A helical minibinder against an anti-sigma factor antagonist

The starting design was a 91-residue minibinder modelled against an anti-sigma factor antagonist from Amycolatopsis, possibly a single domain of that protein.

Target: MKLGTLDPRRLRRPPPPAAAVAIPAARGRAGPPTLTITTEWHGRTLVLVLDGDVDLHTAPAVRAALDSALARRPRRLVVDLAAVRFLNCAGLTVLLDGHRSAHTDLRLVATTRATWRPLQITRAHEHLVIHASRAAAVAAPAR

Starting binder: MISFEELEGKSPGAIILFFGKMLEDGMSPKEAKKQAKLYLKLLKEGSKEAKRFIKIAEAYGEDPEDAKEDLEYILRAIRNNLEYIEEQEAA

Structure prediction before any mutation:
């Protein structure tokens, strides 16, 4: 394989470092963070990995992470809910708002009843593209 | 005070949404906290009202495990709302 001359414009997209944001447990309670949000790039797809509870306490952080991710203009944004153990109405509102306001191809990963049930009862699953795995969400064809 | 009779005839999903939105609109934090504690006591596992919810969910075609998970979700949602109120009071 012969390497050609490097084109500086082809080096314009450095991968961002993986980042994690932890929302602490409620005041006066010891324990692990209530929610951890990790950001990962998979090519031109940005993945937000949520681990914990998405509720009134954590929803502002999820909204901020979504806004920040969309501002980076990924080709696709995947919100991975596989490690989310509780998703309430406040969390659903944040996800639906992000979907409706975004021009980016937004995908969810939802694998457990803890996330599927709230999505189903609110009919959010009729508007959001939901995958059974992160790999499927990243690999899926464009809509 | 809201009883299960007021929710009779509603789907399990509608009941879940009712309890999930309990803190919304016009209720003071003190009143919301009082209501949350009452509902946790009312829907405690093994209670008459808990068993009634299970029967409603099964009548809507949920298998027993799904019905149990829906009840657990309701209890988790009420407890989550209570924790949020208490957290705001401490701030």
């Amino acid at each position: 394989m012969k390497l050609g001359t490097l084109d500086p414009r082809r080096l314009r997209r450095p991968p961002p470092p993986a980042a994690a944001v932890a929302i602490p447990a409620a005041r006066g309670r010891a324990g692990p963070p209530t929610l951890t949000i990790t950001t990962e790039w998979h090519g031109r797809t940005l993945v937000l990995v949520l681990d914990g509870d998405v509720d009134l306490h954590t929803a502002p952080a999820v909204r901020a992470a979504l806004d920040s991710a969309l501002a980076r203009r990924p080709r696709r944004l995947v919100v991975d809910l596989a490690a989310v153990r509780f998703l309430n109405c406040a969390g659903l509102t944040v996800l639906l708002d992000g979907h409706r306001s975004a021009h980016t191809d937004l995908r969810l990963v939802a694998t457990t009843r803890a996330t599927w049930r709230p999505l189903q009862i609110t009919r959010a699953h009729e508007h959001l593209v939901i995958h059974a795995s992160r790999a499927a969400a990243v690999a899926a064809p464009a809509r | 005070m809201i009883s299960f009779e007021e929710l009779e005839g509603k789907s399990p999903g509608a009941i879940i949404l009712f309890f999930g939105k309990m803190l919304e609109d016009g209720m003071s934090p003190k009143e919301a906290k009082k209501q949350a504690k009452l509902y946790l006591k009312l829907l405690k596992e093994g209670s008459k009202e808990a068993k009634r919810f299970i029967k409603i969910a099964e009548a809507y075609g949920e298998d027993p495990e799904d019905a149990k998970e829906d009840l657990e979700y309701i209890l988790r949602a009420i407890r989550n709302n209570l924790e949020y109120i208490e957290e705001q009071e401490a701030a």

Every structure and binding outcome here came from computation, not experiment.

The binder lay mainly on its fifth helix. At one end, its D66, E69 and D70, with E62 from a loop, formed salt bridges to the target's R113 and R117. In the middle, binder Y73 rested against target F86 and P118 and hydrogen-bonded to the backbone of L87. Further along, binder R76, N80, E83 and Y84 met target D53, D55, R29 and the L56–H57 pair, respectively. From the second helix, I16 and L17 touched target I121 and T122. A script chose the mutations, and each variant was compared with the baseline, the best design up to that point.

With N80→D, predicted association with the target deteriorated. The asparagine in the fifth helix had hydrogen-bonded to target D55 and leaned on both D55 and F86. Aspartate kept only the F86 contact, probably because in this setting it replaced a hydrogen-bond donor with a negative charge beside another acid.

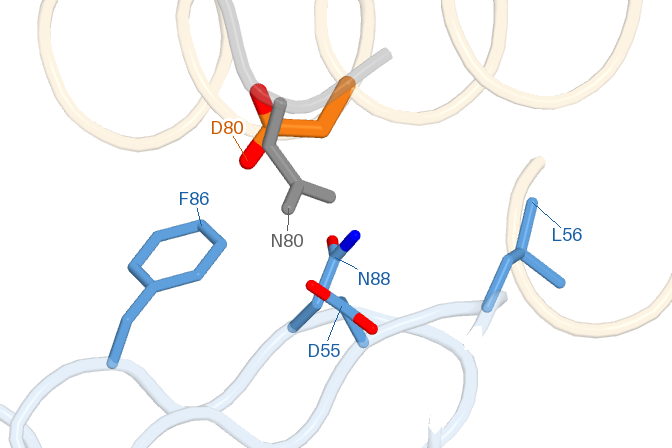
N80→D near target D55, L56, F86 and N88, with the old side chain gray, the new one orange and target residues blue. In every panel, a dashed line is a polar contact in that particular model; the text counts only contacts that most of the models share.

Introduced into the binder, D70→E severely compromised the modelled affinity. The aspartate had bridged target R113 and R117, whereas the variant could not be placed reliably on the target. Since the charge was unchanged, the extra methylene may have carried the carboxylate past its useful position.

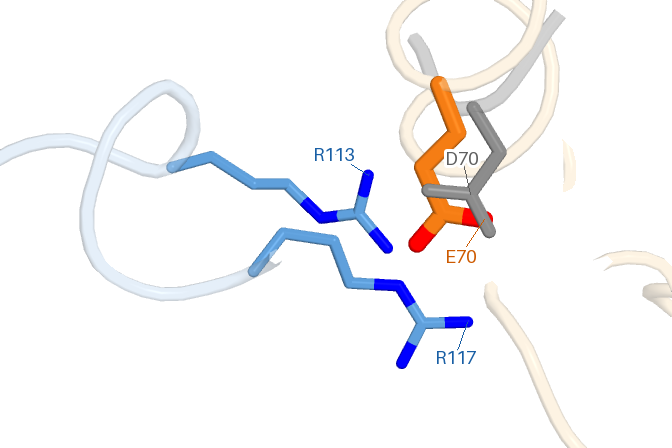
D70→E, laid onto the earlier design's pose, with target R113 and R117.

Swapping in R76→M left a much weaker predicted binder. Arginine had paired with target D53 while lying against F86, and with methionine no dependable binding mode emerged. Methionine is long and flexible too, but cannot form that salt bridge.

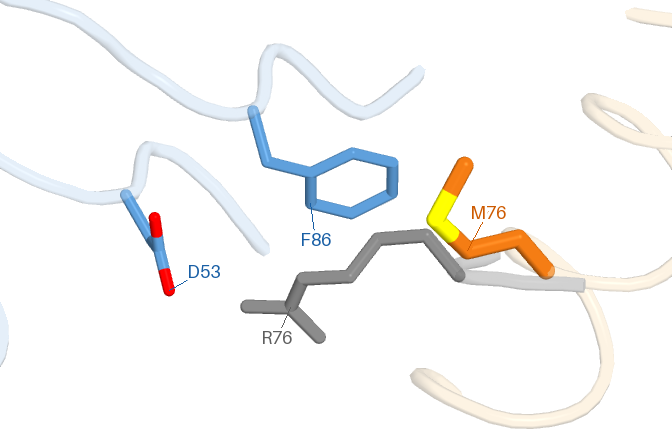
R76→M beside target D53 and F86.

For E69→I with Y84→W, the prediction was a large loss of affinity. On the fifth helix, E69 had lain along target R113 and paired with its charge, while Y84 had covered L56 and H57. The variant's placement was uncertain, and the lost acid could not be separated from the bulkier ring as a cause.

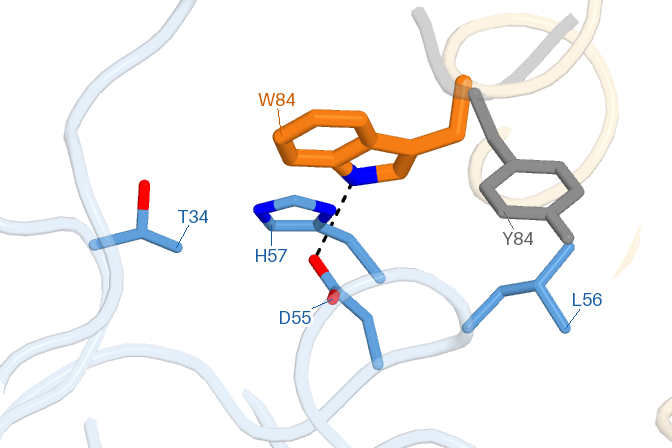
Y84→W near target T34, D55, L56 and H57.

With L17→F in the second helix, the modelled association worsened. Phenylalanine retained leucine's contact with target T122 and also reached C89, while binder E87 picked up target R27, including a backbone hydrogen bond. These added contacts did not explain the decline.

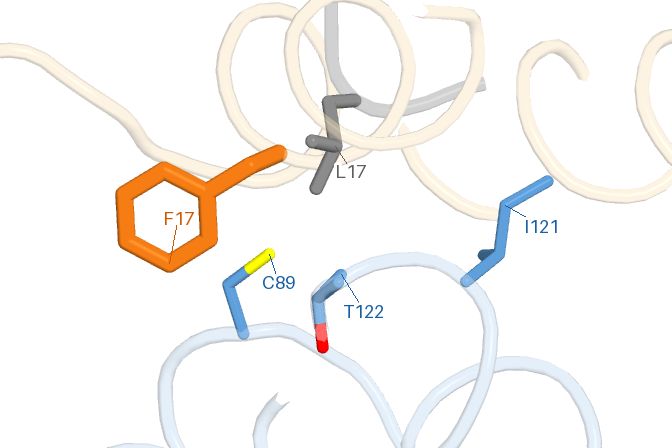
L17→F among target C89, I121 and T122.

The mutation I74→L improved the predicted affinity and became the baseline. Neither side chain at this fifth-helix position consistently touched the target, but binder N80 gained a hydrogen bond to the backbone of target L56. The effect was presumably indirect: leucine generally suits a helix better than β-branched isoleucine and may have adjusted its seating.

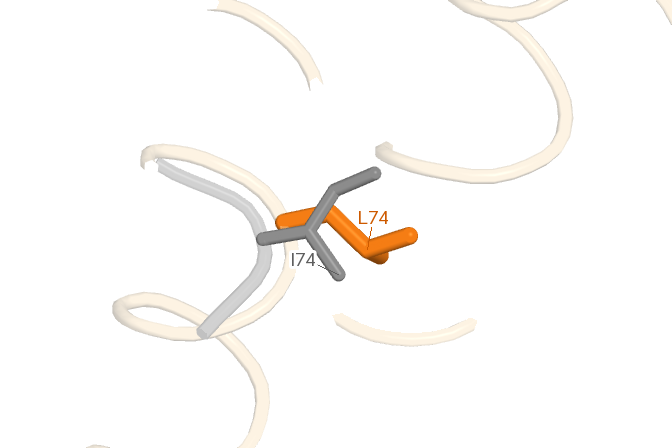
I74→L, with no target residue close enough to be drawn.

Putting in A77→L and E87→Q produced a stronger predicted binder, and both were carried forward. Alanine had only grazed target F86, whereas leucine reached F86, N88 and C89. Binder residue 87 stayed at the fringe of target A26 and H57, and N80 lost its backbone bond to L56. Leucine filling space beside F86 was a plausible explanation, but neither mutation was tested alone.

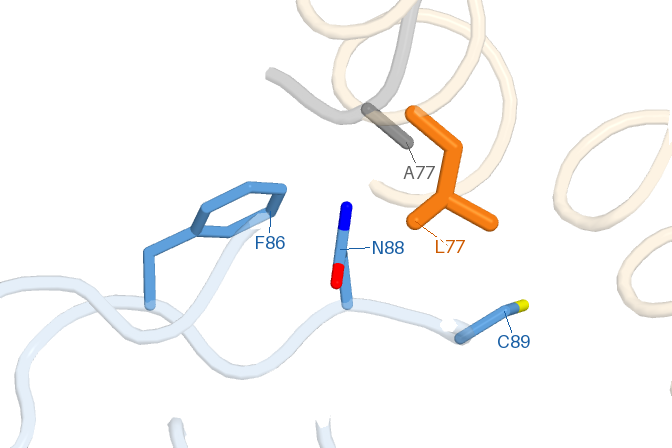
A77→L with target F86, N88 and C89.

For E24→A, the computed result was a steep drop in affinity. This second-helix glutamate had touched target A90 and hydrogen-bonded to its backbone and to T93. Alanine made no lasting contact, and the binder shifted: its L17 left target T122, K21 left C89, and D66 moved from R117 to R113, which D70 also engaged. E24 therefore seemed to anchor the second helix.

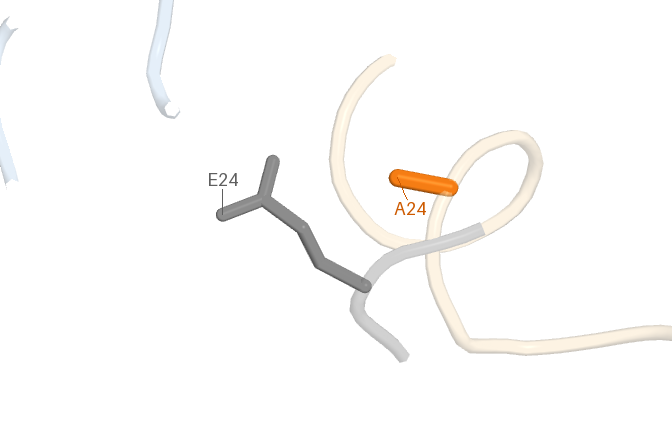
E24→A, with the old binder laid onto the new pose and no target residue near enough to draw.

With D70→N, predicted association deteriorated sharply. Asparagine preserved the baseline's contact with target I121, but the salt bridge to R117 became a hydrogen bond, and binder L77 came away from target F86. With the shape nearly unchanged, the missing charge was the likely cause.

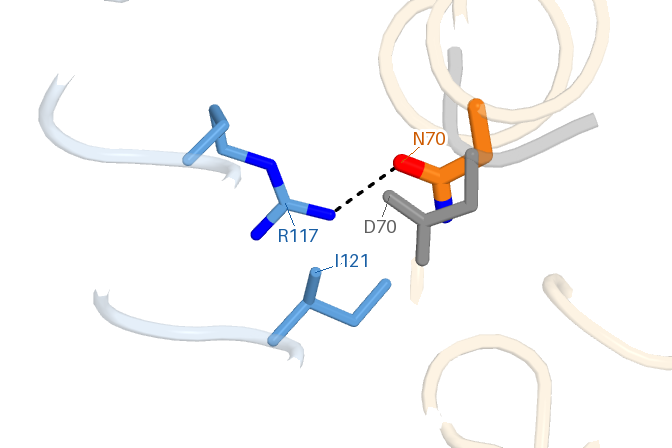
D70→N beside target R117 and I121.

Introduced into the second helix, L23→F greatly reduced the modelled affinity. Leucine had merely brushed target L56, and phenylalanine made no steady contact. Binder E24 lost its hydrogen bond to target T93, D66 left R117, and both D66 and D70 gained bonds to R113. The larger ring may have disturbed the binder's own packing and, through it, the interface.

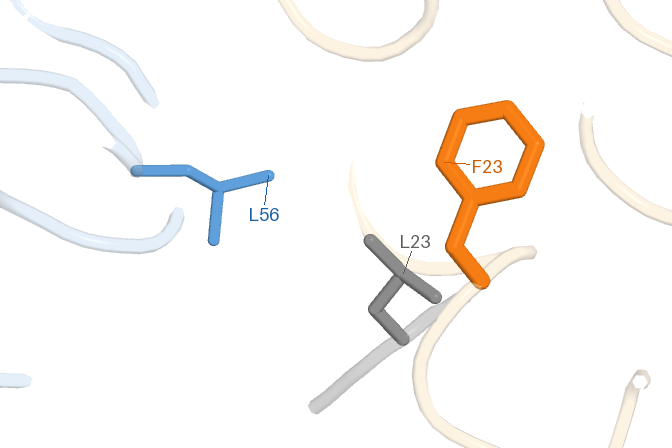
L23→F near target L56.

Swapping in E24→A and R76→K gave a far weaker predicted binder. The glutamate's bonds to target A90 and T93 vanished again, and binder K21 and L77 lost target C89 and N88. Lysine kept the F86 contact and formed a salt bridge to D53, which arginine lacked in this baseline's model. Since E24→A alone had been very costly, lysine evidently failed to rescue it, but its own effect remained unknown.

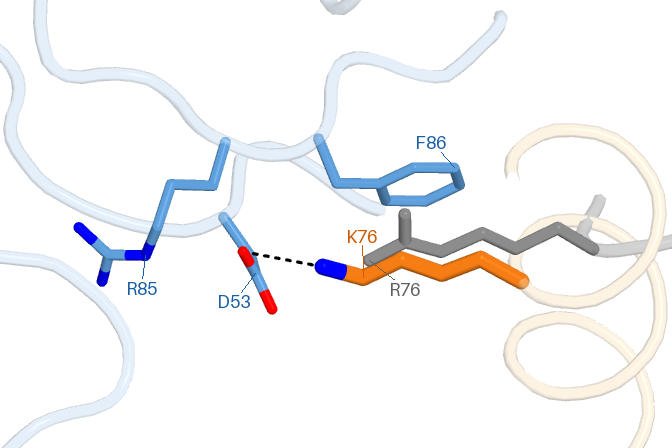
R76→K with target D53, R85 and F86.

For K21→R in the second helix, the prediction was a large loss of affinity. Lysine had lain against target C89. Arginine instead touched T93 and paired with D97, close to the positive charge of R100. Binder E24 lost its hydrogen bond to T93, and D66 lost contact with R117. The new salt bridge apparently could not offset the repulsion and the disturbed contacts.

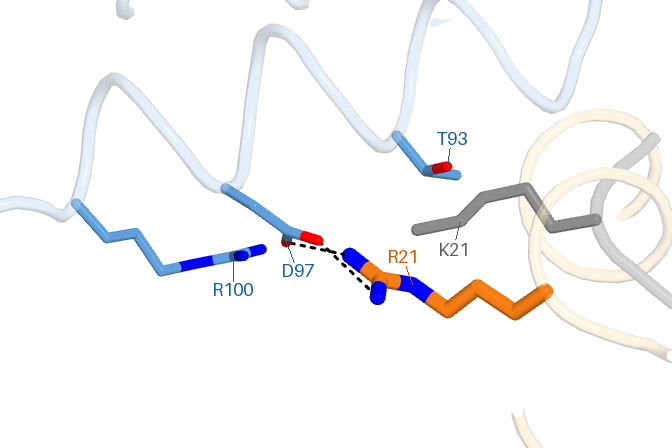
K21→R, with the old binder laid onto the new pose, near target T93, D97 and R100.

With N80→D, now on a baseline carrying L74, L77 and Q87, predicted association improved, and the mutation was kept. Asparagine had hydrogen-bonded to target D55 and N88. Aspartate gave up the D55 bond and sat near that like charge, but still touched D55 and F86, kept the N88 bond, and added contact with L56 and a hydrogen bond to its backbone. The earlier N80→D variant had lacked these N88 and L56 bonds, so the intervening mutations may have positioned the carboxylate where donors could satisfy it.

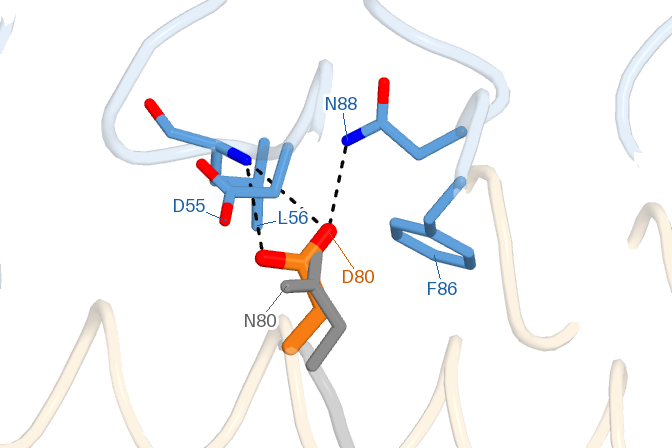
N80→D among target D55, L56, F86 and N88.

Introduced into this baseline, D70→V badly compromised the computed affinity. Valine could not replace the salt bridge to target R117, and no trustworthy placement was found. Together with the glutamate and asparagine variants, this suggested that the site needed both negative charge and short reach.

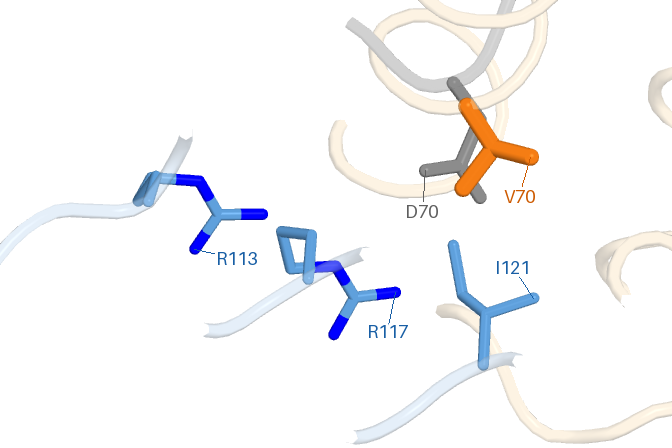
D70→V near target R113, R117 and I121.

Swapping in R76→I left a much weaker predicted binder. Isoleucine still touched target F86 but lacked the salt bridge to D53. Binder N81 also lost target L56, although Q87 gained a hydrogen bond to H57. As with methionine, a hydrophobic side chain alone seemed insufficient.

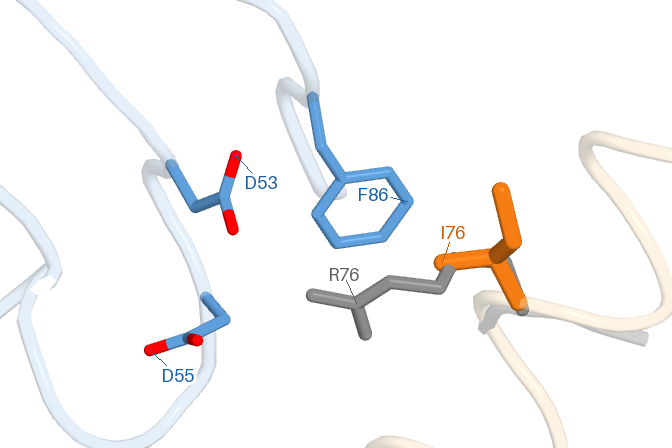
R76→I beside target D53, D55 and F86.

For R76→Y with the binder's A90→E, the predicted affinity fell heavily. Tyrosine kept target F86 but not the D53 salt bridge, and glutamate made no steady contact where alanine had skimmed target R27. The binder shifted, bringing its I16 and F19 against target C89 while K21 left C89 and E24 left T93. The result fitted the other uncharged replacements of R76, though A90→E may have contributed.

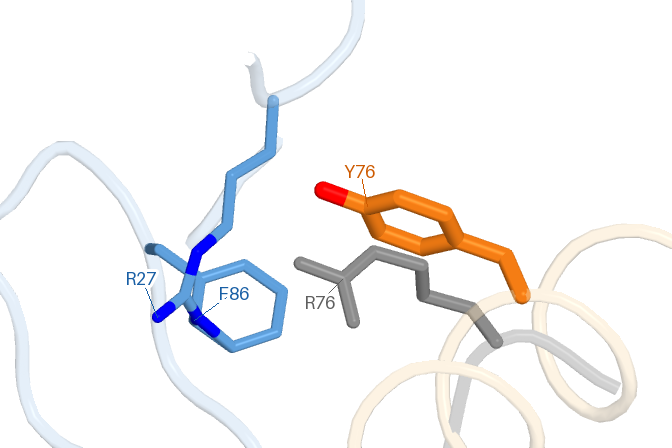
R76→Y, with the old binder laid onto the new pose, near target R27 and F86.

The best design overall carried I74→L, A77→L, N80→D and E87→Q. It was predicted to bind far better than the start, with a confidently modelled interface.

Final binder: MISFEELEGKSPGAIILFFGKMLEDGMSPKEAKKQAKLYLKLLKEGSKEAKRFIKIAEAYGEDPEDAKEDLEYLLRLIRDNLEYIEQQEAA

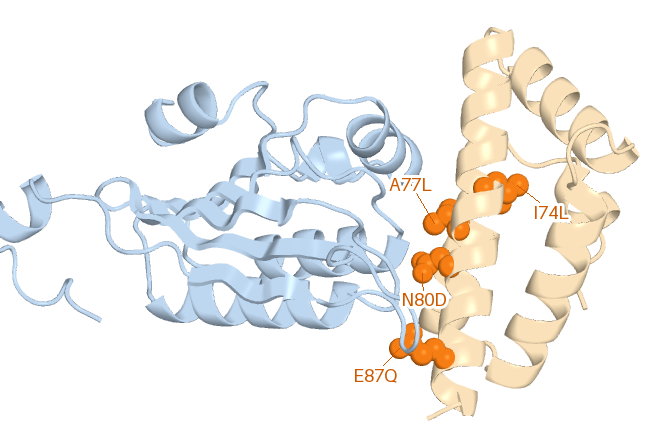
The final complex, with the target pale blue, the binder pale orange and side chains that differ from the start as orange spheres.

The predictions favored a binder that faced target R113 and R117 with acids, above all aspartate at position 70, where longer or neutral side chains fared badly. Around target F86 they favored arginine at 76, within reach of D53, and leucine at 77, though that arrived together with Q87. Y73 stayed against F86 and P118 but was never varied. Leucine at 74 helped from outside the interface, and aspartate at 80 was favored only when it could bond to target N88 and the L56 backbone. On the second helix, the models preferred glutamate at 24 for target T93, lysine at 21 against C89, and leucine rather than phenylalanine at 17 and 23. They argued against trading the charges at 24, 70 or 76 for neutral side chains, and against adding bulk or salt bridges that displaced existing contacts.